Target, an ImmA/IrrE family metallo-endopeptidase from Bacillota: MTWIKEIVEGLIEVYKTRNVYEIIEILDIKLIRKEMRPGIKGRFLRDLFYNEYIYISNELSDEEEKVVIAHELGHAILHTNLNSSYYTENHLLNKDKIEYQANKFAAELLISNNIDFSTYDSMTIKEMSCILGVSERLIELKFK

Starting design, a 66-residue minibinder: SKEKMIKILEKIIRILRMILQKLIKEMQEAEDDDDDDEEDQIRMALIRMALKLMYRAQKLIEALRQ

Co-folded model of the target and the binder:
């Protein structure tokens, strides 16, 4: 998935930010917070006029909310033929090609390459997860 | 007029978005092919250009609306 990393790096280089809230604003993607059905954490929607929406559950932590937004942003940027997709429980484990690509996009965006991982060579994935405030699965997606 | 210029910029952003999406699809398809890194570098340069032009156009629209 080297091409996804390259796209994310280009996005960050051009827009000078990793902040998902800033990026969706630049791209004119609407963020809508609402109560979702049990088991659904978010949704990406593109309508017939190419308006793009990211819906997120009111029940998410700040950290998980950013993961859902980054994942749905991945659909917006990578998947031109996808008009609707749902983010569900344990979605970072989803092995479907399109969902995996959006998960890889989110991992590349949310975890900085500027972190000196030679310092982290002695750390477990669990320790990195605690320090960085992201799930272990997201770290695995970033670094394989 | 400001309104005409804003509408032109909005059309430019839509065209750039379509070009961006085509380039990204080509990057995805090239991953399934052989090791032609030069084509990938050219596509990434074009993707970065499209992203940059979209950003500049959006900022111009914001300036015109002030």
């Amino acid at each position: 998935m080297t091409w996804i990393k390259e796209i994310v790096e280009g996005l960050i280089e051009v827009y000078k930010t990793r902040n998902v809230y800033e990026i969706i604003e630049i791209l004119d993607i609407k963020l809508i917070r609402k109560e979702m059905r049990p088991g659904i954490k978010g949704r990406f929607l593109r309508d017939l006029f190419y308006n793009e929406y990211i819906y997120i559950s009111n029940e998410l932590s700040d950290e998980e909310e950013k993961v859902v937004i980054a994942h749905e942003l991945g659909h917006a940027i990578l998947h031109t033929n996808l008009n609707s997709s749902y983010y569900t429980e344990n979605h970072l484990l989803n092995k479907d090609k399109i969902e995996y690509q959006a998960n890889k996009f989110a991992a590349e965006l949310l975890i900085s390459n500027n972190i000196d991982f030679s310092t982290y060579d002695s750390m477990t994935i669990k320790e990195m997860s605690c320090i960085l405030g992201v799930s272990e699965r997201l770290i695995e997606l970033k670094f394989k | 007029s400001k309104e005409k210029m804003i509408k032109i910029l909005e059309k430019i952003i839509r065209i750039l978005r379509m070009i961006l999406q085509k380039l990204i699809k080509e990057m995805q398809e090239a991953e399934d092919d052989d090791d032609d890194d030069e084509e990938d570098q050219i596509r990434m340069a074009l993707i970065r250009m499209a992203l940059k032009l979209m950003y500049r156009a959006q900022k111009l629209i914001e300036a015109l609306r002030q």

The binder lays two helices across a mostly helical face of the target. Helix 1 runs from R17, beside the target's strand residues R46 and E52, through Q21 on the target's T80 and I24 among its I7, I77 and L78, to M27, Q28 and E31 around its W3. Helix 2 follows the target's N-terminal helix with M44, R48 and L51, and its Y55 rests against the target's Y15 and I26.

None of these binders has been made or tested, so every structure and outcome here is a prediction.

## Trial 1: Q21R

With Q21R, the modelled interaction gets weaker. The glutamine, midway along helix 1, rests against the target's loop residue T80. The arginine variant cannot be placed reliably on the target, so there are no new contacts to interpret. A longer, charged side chain may be a poor fit beside this loop. The starting sequence remains the working design.

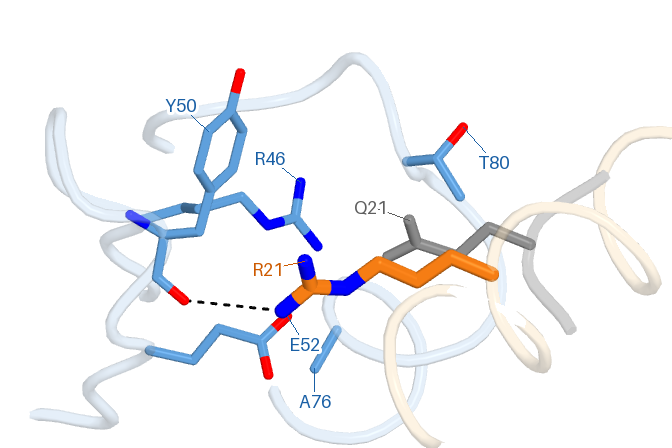
Q21R near the target's R46, Y50, E52, A76 and T80, with the old side chain in gray, the new one in orange and target residues in blue. Only one of the repeated predictions is pictured each time, with dashes for its possible hydrogen bonds; the text follows the consensus of the predictions, so the two can differ.

## Trial 2: E31L

E31L gives a poorer predicted binder and is dropped. At the end of helix 1, the glutamate both lies against the target's W3 and hydrogen-bonds to it. Leucine might seem a natural partner for tryptophan, but it has no side-chain acceptor and makes no lasting contact with the target. The polar interaction is probably what holds this position against W3.

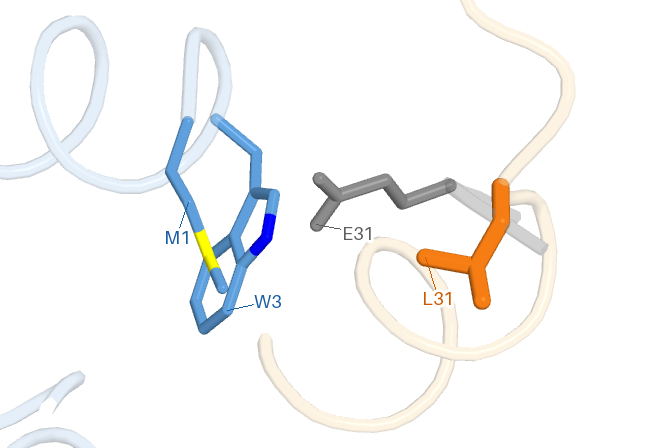
E31L beside the target's M1 and W3.

## Trial 3: E10K

E10K is computed to be favorable and enters the working design. Neither side chain at this early position in helix 1 keeps a steady contact with the target. The new contact appears on helix 2, where the binder's K52 settles against the target's V14. Reversing the charge could alter longer-range electrostatics or shift the binder a little, but the contacts do not establish a mechanism.

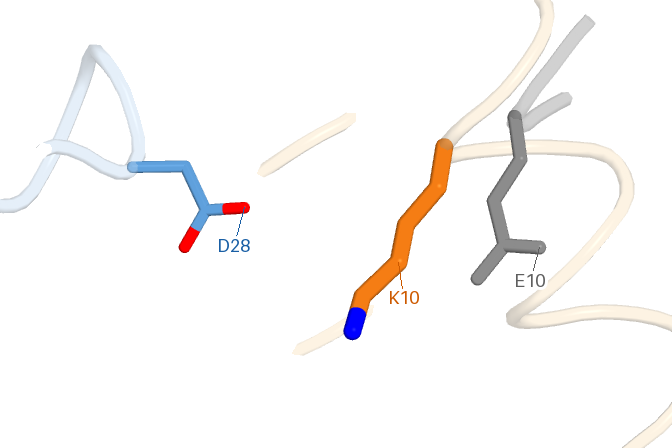
E10K and the target's D28.

## Trial 4: L60M and R65Q

Together, L60M and R65Q are expected to reduce affinity, and neither is kept. Both lie late in helix 2 and make no persistent contact with the target before or after mutation. The binder's K52, however, loses its contact with the target's V14. An indirect effect on how the helix sits is plausible, though it cannot be assigned to either mutation.

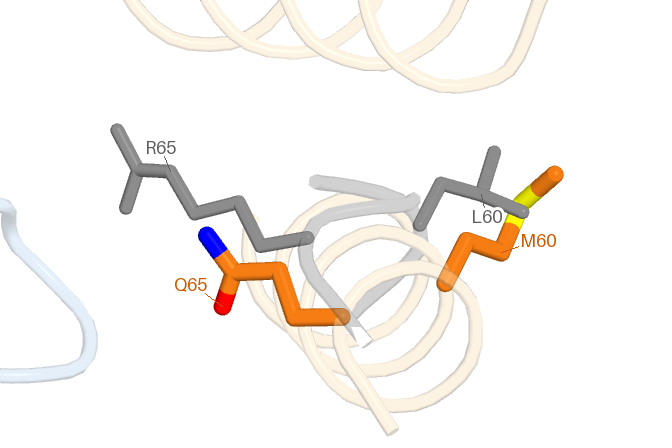
L60M and R65Q, with no target residue close enough to be drawn.

## Trial 5: Q28R and R48G

The modelled interaction gets much weaker with Q28R and R48G, so the working design stands. Q28 on helix 1 leans on the target's W3, while R48 on helix 2 lies across the target's G10 and V14 and forms a salt bridge with its E13. The double mutant has no dependable binding geometry. Glycine removes the entire R48 side chain and tends to destabilize helices, and arginine at 28 brings positive charge toward the target's K97. Either could contribute.

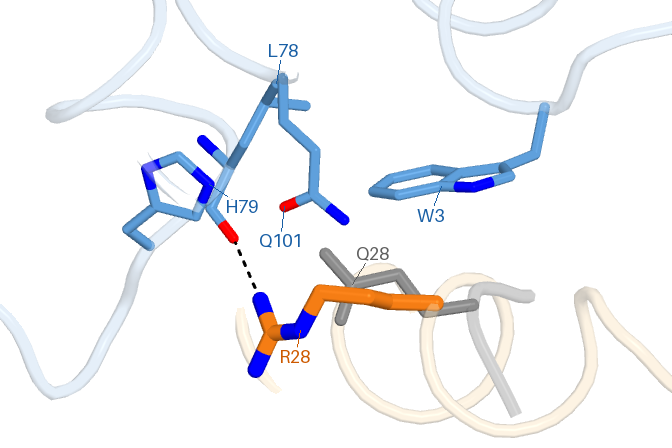
Q28R near the target's W3, L78, H79 and Q101.

## Trial 6: R17H and R48H

Combining R17H with R48H makes a far poorer predicted binder, and both are discarded. The binder's R17 normally forms a salt bridge with the target's E52 and a hydrogen bond to its A76 backbone, despite sitting near the like-charged R46. The binder's R48 supplies the bridge to E13. With two histidines, the placement on the target becomes uncertain. Histidine is shorter and mostly neutral at physiological pH, so it probably replaces these salt bridges badly, although the two effects cannot be separated.

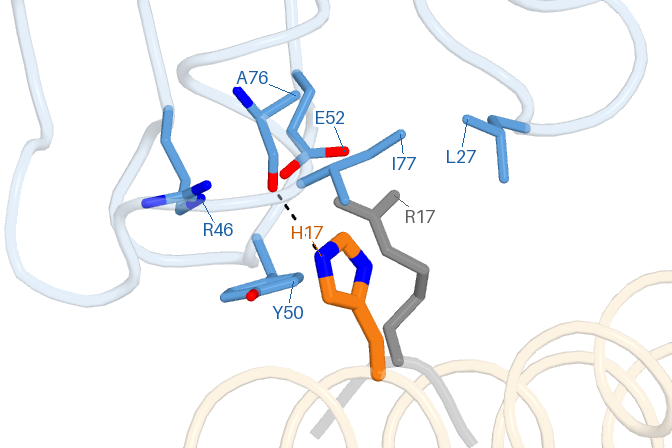
R17H among the target's L27, R46, Y50, E52, A76 and I77.

## Trial 7: R48Y

On its own, R48Y is computed to be strongly unfavorable and is not retained. The tyrosine still covers the target's G10 and finds a hydrogen bond to the backbone of its E6, but the E13 salt bridge and the V14 contact are gone. Here the loss belongs to position 48 alone. Arginine appears to suit it because one flexible side chain offers both an aliphatic stem for the helix surface and a positive tip for the glutamate.

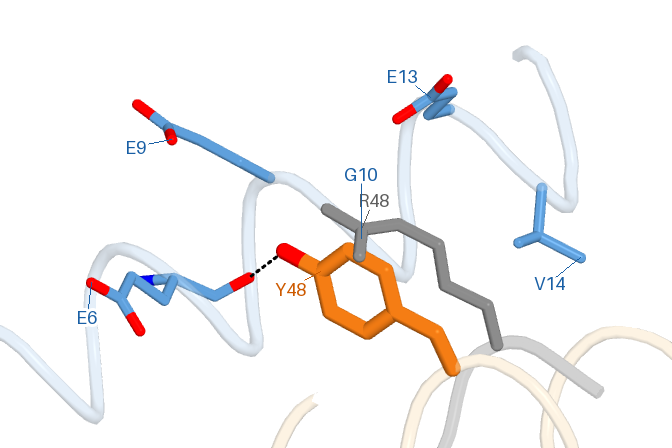
R48Y facing the target's E6, E9, G10, E13 and V14.

## Trial 8: K52R

K52R is expected to reduce affinity, so lysine stays. On helix 2, the binder's K52 lies against the target's V14, whereas arginine only grazes it. Since the charge is unchanged, the difference probably comes from shape: the lysine's methylene chain seems to fit the valine better than a side chain ending in a broad guanidinium group.

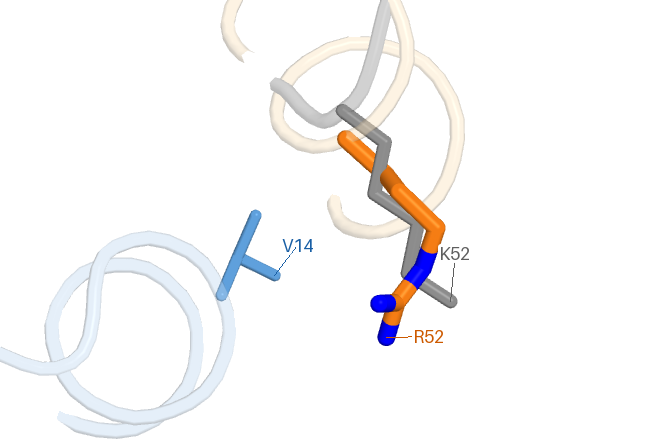
K52R next to the target's V14.

## Trial 9: R17K

The modelled interaction weakens with R17K, and arginine is retained. Lysine preserves the salt bridge with the target's E52 and no longer sits close to its R46, which might look like an advantage. Its backbone hydrogen bond, though, moves from the target's A76 to the target's L27. Positive charge alone seems insufficient here, and the reach and geometry that let arginine link E52 with A76 probably matter.

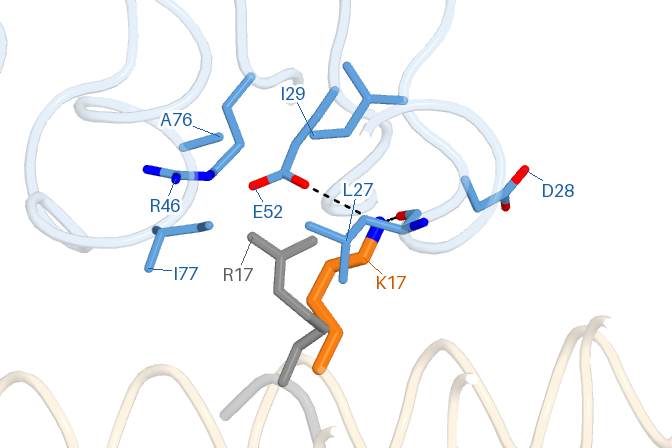
R17K among the target's L27, D28, I29, R46, E52, A76 and I77.

## Trial 10: R14Y and K52M

R14Y with K52M leaves predicted affinity about the same, and the pair is not adopted. On helix 1, R14 rests on the target's Y50 and hydrogen-bonds to the backbone of its F49; tyrosine keeps only the Y50 contact. On helix 2, methionine touches the target's V14 as lysine does. This fits the idea that nonpolar contact is what matters at 52, although opposing effects of the two mutations could be cancelling.

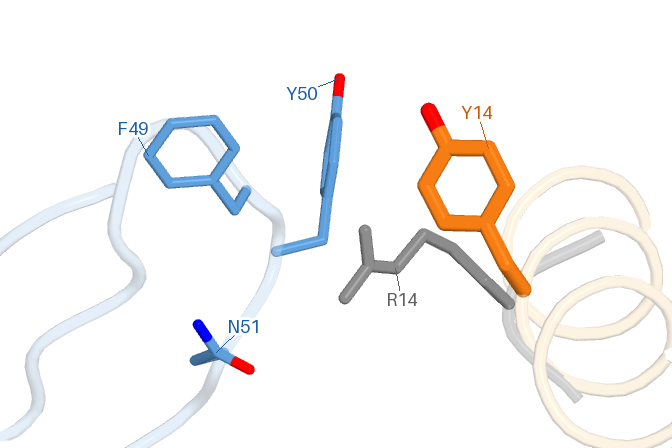
R14Y beside the target's F49, Y50 and N51.

## Trial 11: Q28E

Q28E yields a better predicted binder and is carried forward alongside E10K. Glutamate keeps the glutamine's contact with the target's W3 and adds a salt bridge to its K97 and a hydrogen bond to its Q101. Nearby, the binder's E31 gains a hydrogen bond to the backbone of the target's T2. The two side chains are almost the same size, so the likely benefit is a negative charge placed where the target offers a lysine and an amide donor.

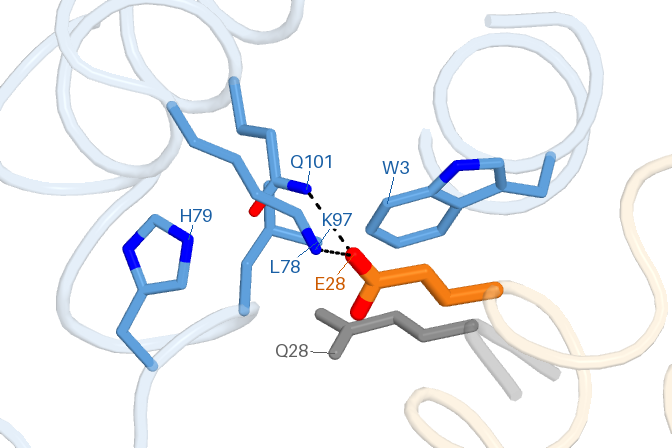
Q28E among the target's W3, L78, H79, K97 and Q101.

## Trial 12: R48N and Y55F

R48N and Y55F together are expected to reduce affinity sharply, and the working design is unchanged. Beforehand, R48 bridges to the target's E13 and covers its G10 and V14, while Y55, farther along helix 2, lies against its Y15 and I26. Afterward, no trustworthy arrangement of the complex emerges. Asparagine is short and neutral, and every replacement of R48 so far has accompanied a large predicted loss, making it the likelier cause. The effect of removing the Y55 hydroxyl remains unknown.

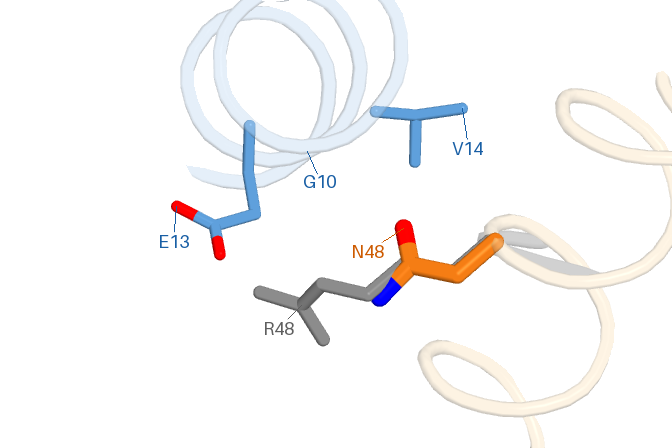
R48N facing the target's G10, E13 and V14.

## Trial 13: M18Q and L51F

With M18Q and L51F, the modelled interaction gets stronger, and both join the working design. Position 18 on helix 1 has no stable target contact as either residue. At 51 on helix 2, phenylalanine retains the leucine's contacts with the target's L11, V14 and Y15, including the backbone hydrogen bond to Y15, and extends onto its G10. Glycine leaves room on a helix surface that a flat ring could fill. That makes L51F the more obvious explanation, though it is not tried without M18Q.

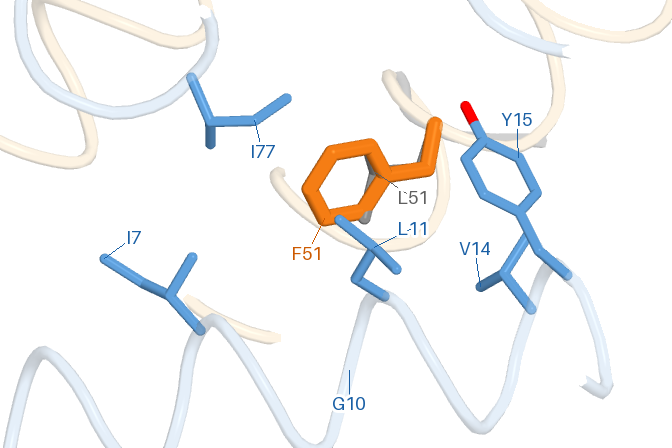
L51F against the target's I7, G10, L11, V14, Y15 and I77.

## Trial 14: R14K and Q21R

The pair R14K and Q21R is computed to be unfavorable and is left behind. Lysine at 14 trades contact with the target's Y50 for a hydrogen bond to its F49 backbone. In the working design, Q21 now hydrogen-bonds to both the side chain and backbone of the target's T80. Arginine still touches T80 but gives up those bonds, instead hydrogen-bonding to and lying against the target's Y50, and forming a salt bridge with its E52 close to the positive R46.

Elsewhere, the binder's R17 loses contact with Y50, its M54 meets the target's L27, and its E62 approaches the like-charged target residue E25. The new interactions apparently do not make up for the lost ones and the added repulsion, but neither mutation can be singled out.

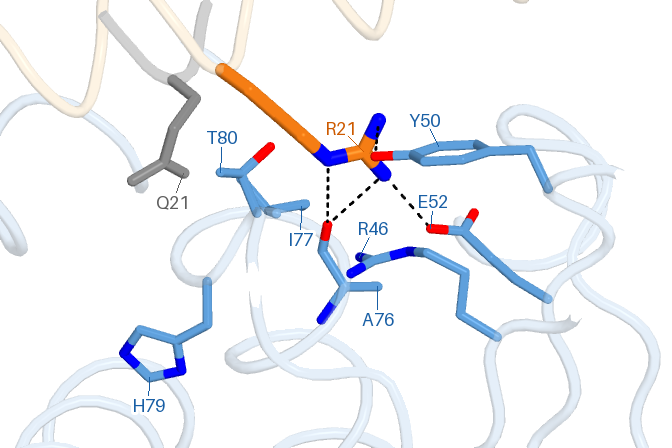
Q21R among the target's R46, Y50, E52, A76, I77, H79 and T80.

## Trial 15: E28Q and E31D

E28Q with E31D produces a poorer predicted binder, so both glutamates stay. Each new side chain still touches the target's W3, but the polar network around it disappears. Glutamine at 28 loses the links to the target's K97 and Q101, and aspartate at 31, a methylene shorter than glutamate, loses the hydrogen bonds to its W3 and T2. The first change reverses the favorable mutation of trial 11, so the separate cost of E31D is unclear.

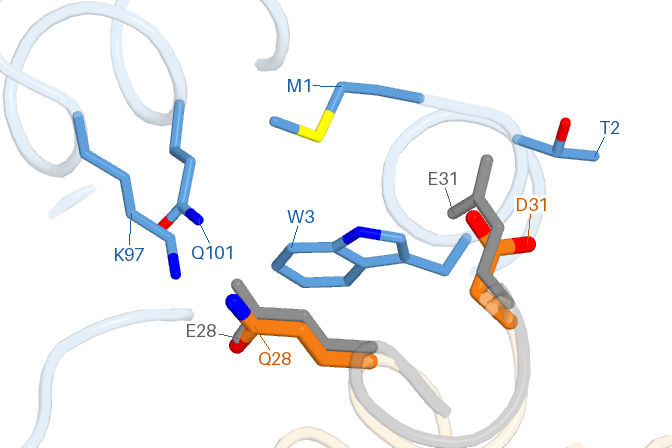
E28Q and E31D near the target's M1, T2, W3, K97 and Q101.

## Trial 16: Q21R

Q21R, tried alone in the current working design, is expected to reduce affinity and is not kept. Arginine remains against the target's T80 but loses the glutamine's hydrogen bonds to that residue's side chain and backbone, with nothing gained in return. Together with trials 1 and 14, this suggests that the loop prefers a compact amide, which can both donate and accept hydrogen bonds.

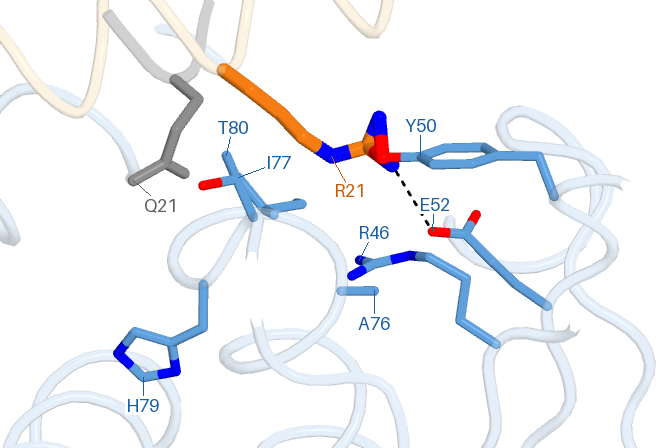
Q21R near the target's R46, Y50, E52, A76, I77, H79 and T80.

## Trial 17: K4E

K4E makes essentially no difference to predicted affinity, and lysine stays. Near the start of helix 1, neither side chain engages the target in a sustained way, which is consistent with a tolerated charge reversal.

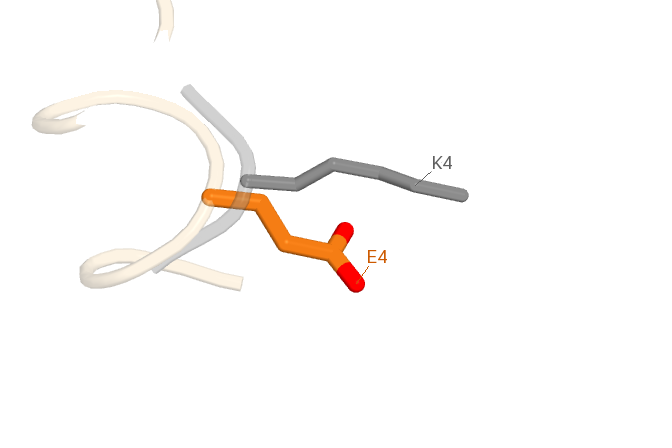
K4E, with no target residue near enough to be drawn.

## The final design

The best design is the one from trial 13, carrying E10K, M18Q, Q28E and L51F. It is a far better predicted binder than the starting sequence, and its interface is modelled with confidence.

Final sequence: SKEKMIKILKKIIRILRQILQKLIKEMEEAEDDDDDDEEDQIRMALIRMAFKLMYRAQKLIEALRQ

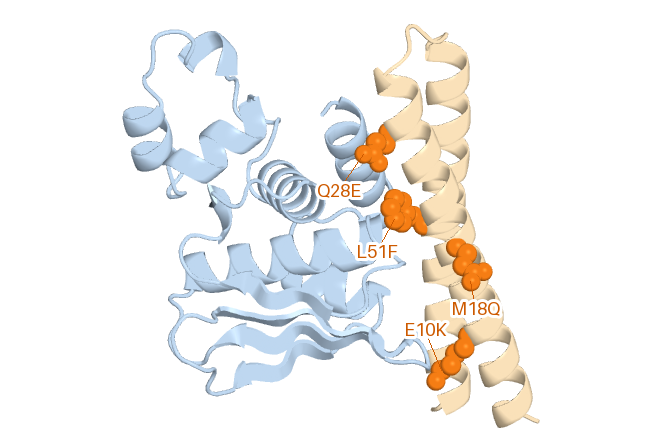
The final complex, with the target in pale blue, the binder in pale orange and side chains that differ from the start as orange spheres.

## What this target wants

The predictions favor a nonpolar center with closely matched polar groups around it. The binder's I24 sits among the target's W3, I7, I77 and L78, with M27 on W3, M44 on E6 and I7, and Y55 on Y15 and I26. These contacts persist, though none is tested in isolation. Phenylalanine at 51, introduced together with M18Q, appears well suited to the target's G10, L11, V14 and Y15.

Among the polar positions, the predictions favor arginine at 48 for the target's E13, arginine at 17 for its E52 and A76 backbone, and glutamine at 21 for T80. Around the target's W3 they favor glutamates at both 28 and 31, the first reaching K97 and Q101 and the second bonding to T2 and W3. At the edges, binder position 14 lies against the target's Y50, and 52 seems to need a chain that fits against V14, as lysine and methionine do. Lysine at 10 is favored without a direct contact.

The predictions argue most strongly against replacing R48. They also disfavor arginine at 21 or 52, lysine at 17 and leucine at 31. Keeping the same charge is not enough to make a substitution safe on this surface, where side-chain reach and hydrogen-bond geometry appear to matter as well.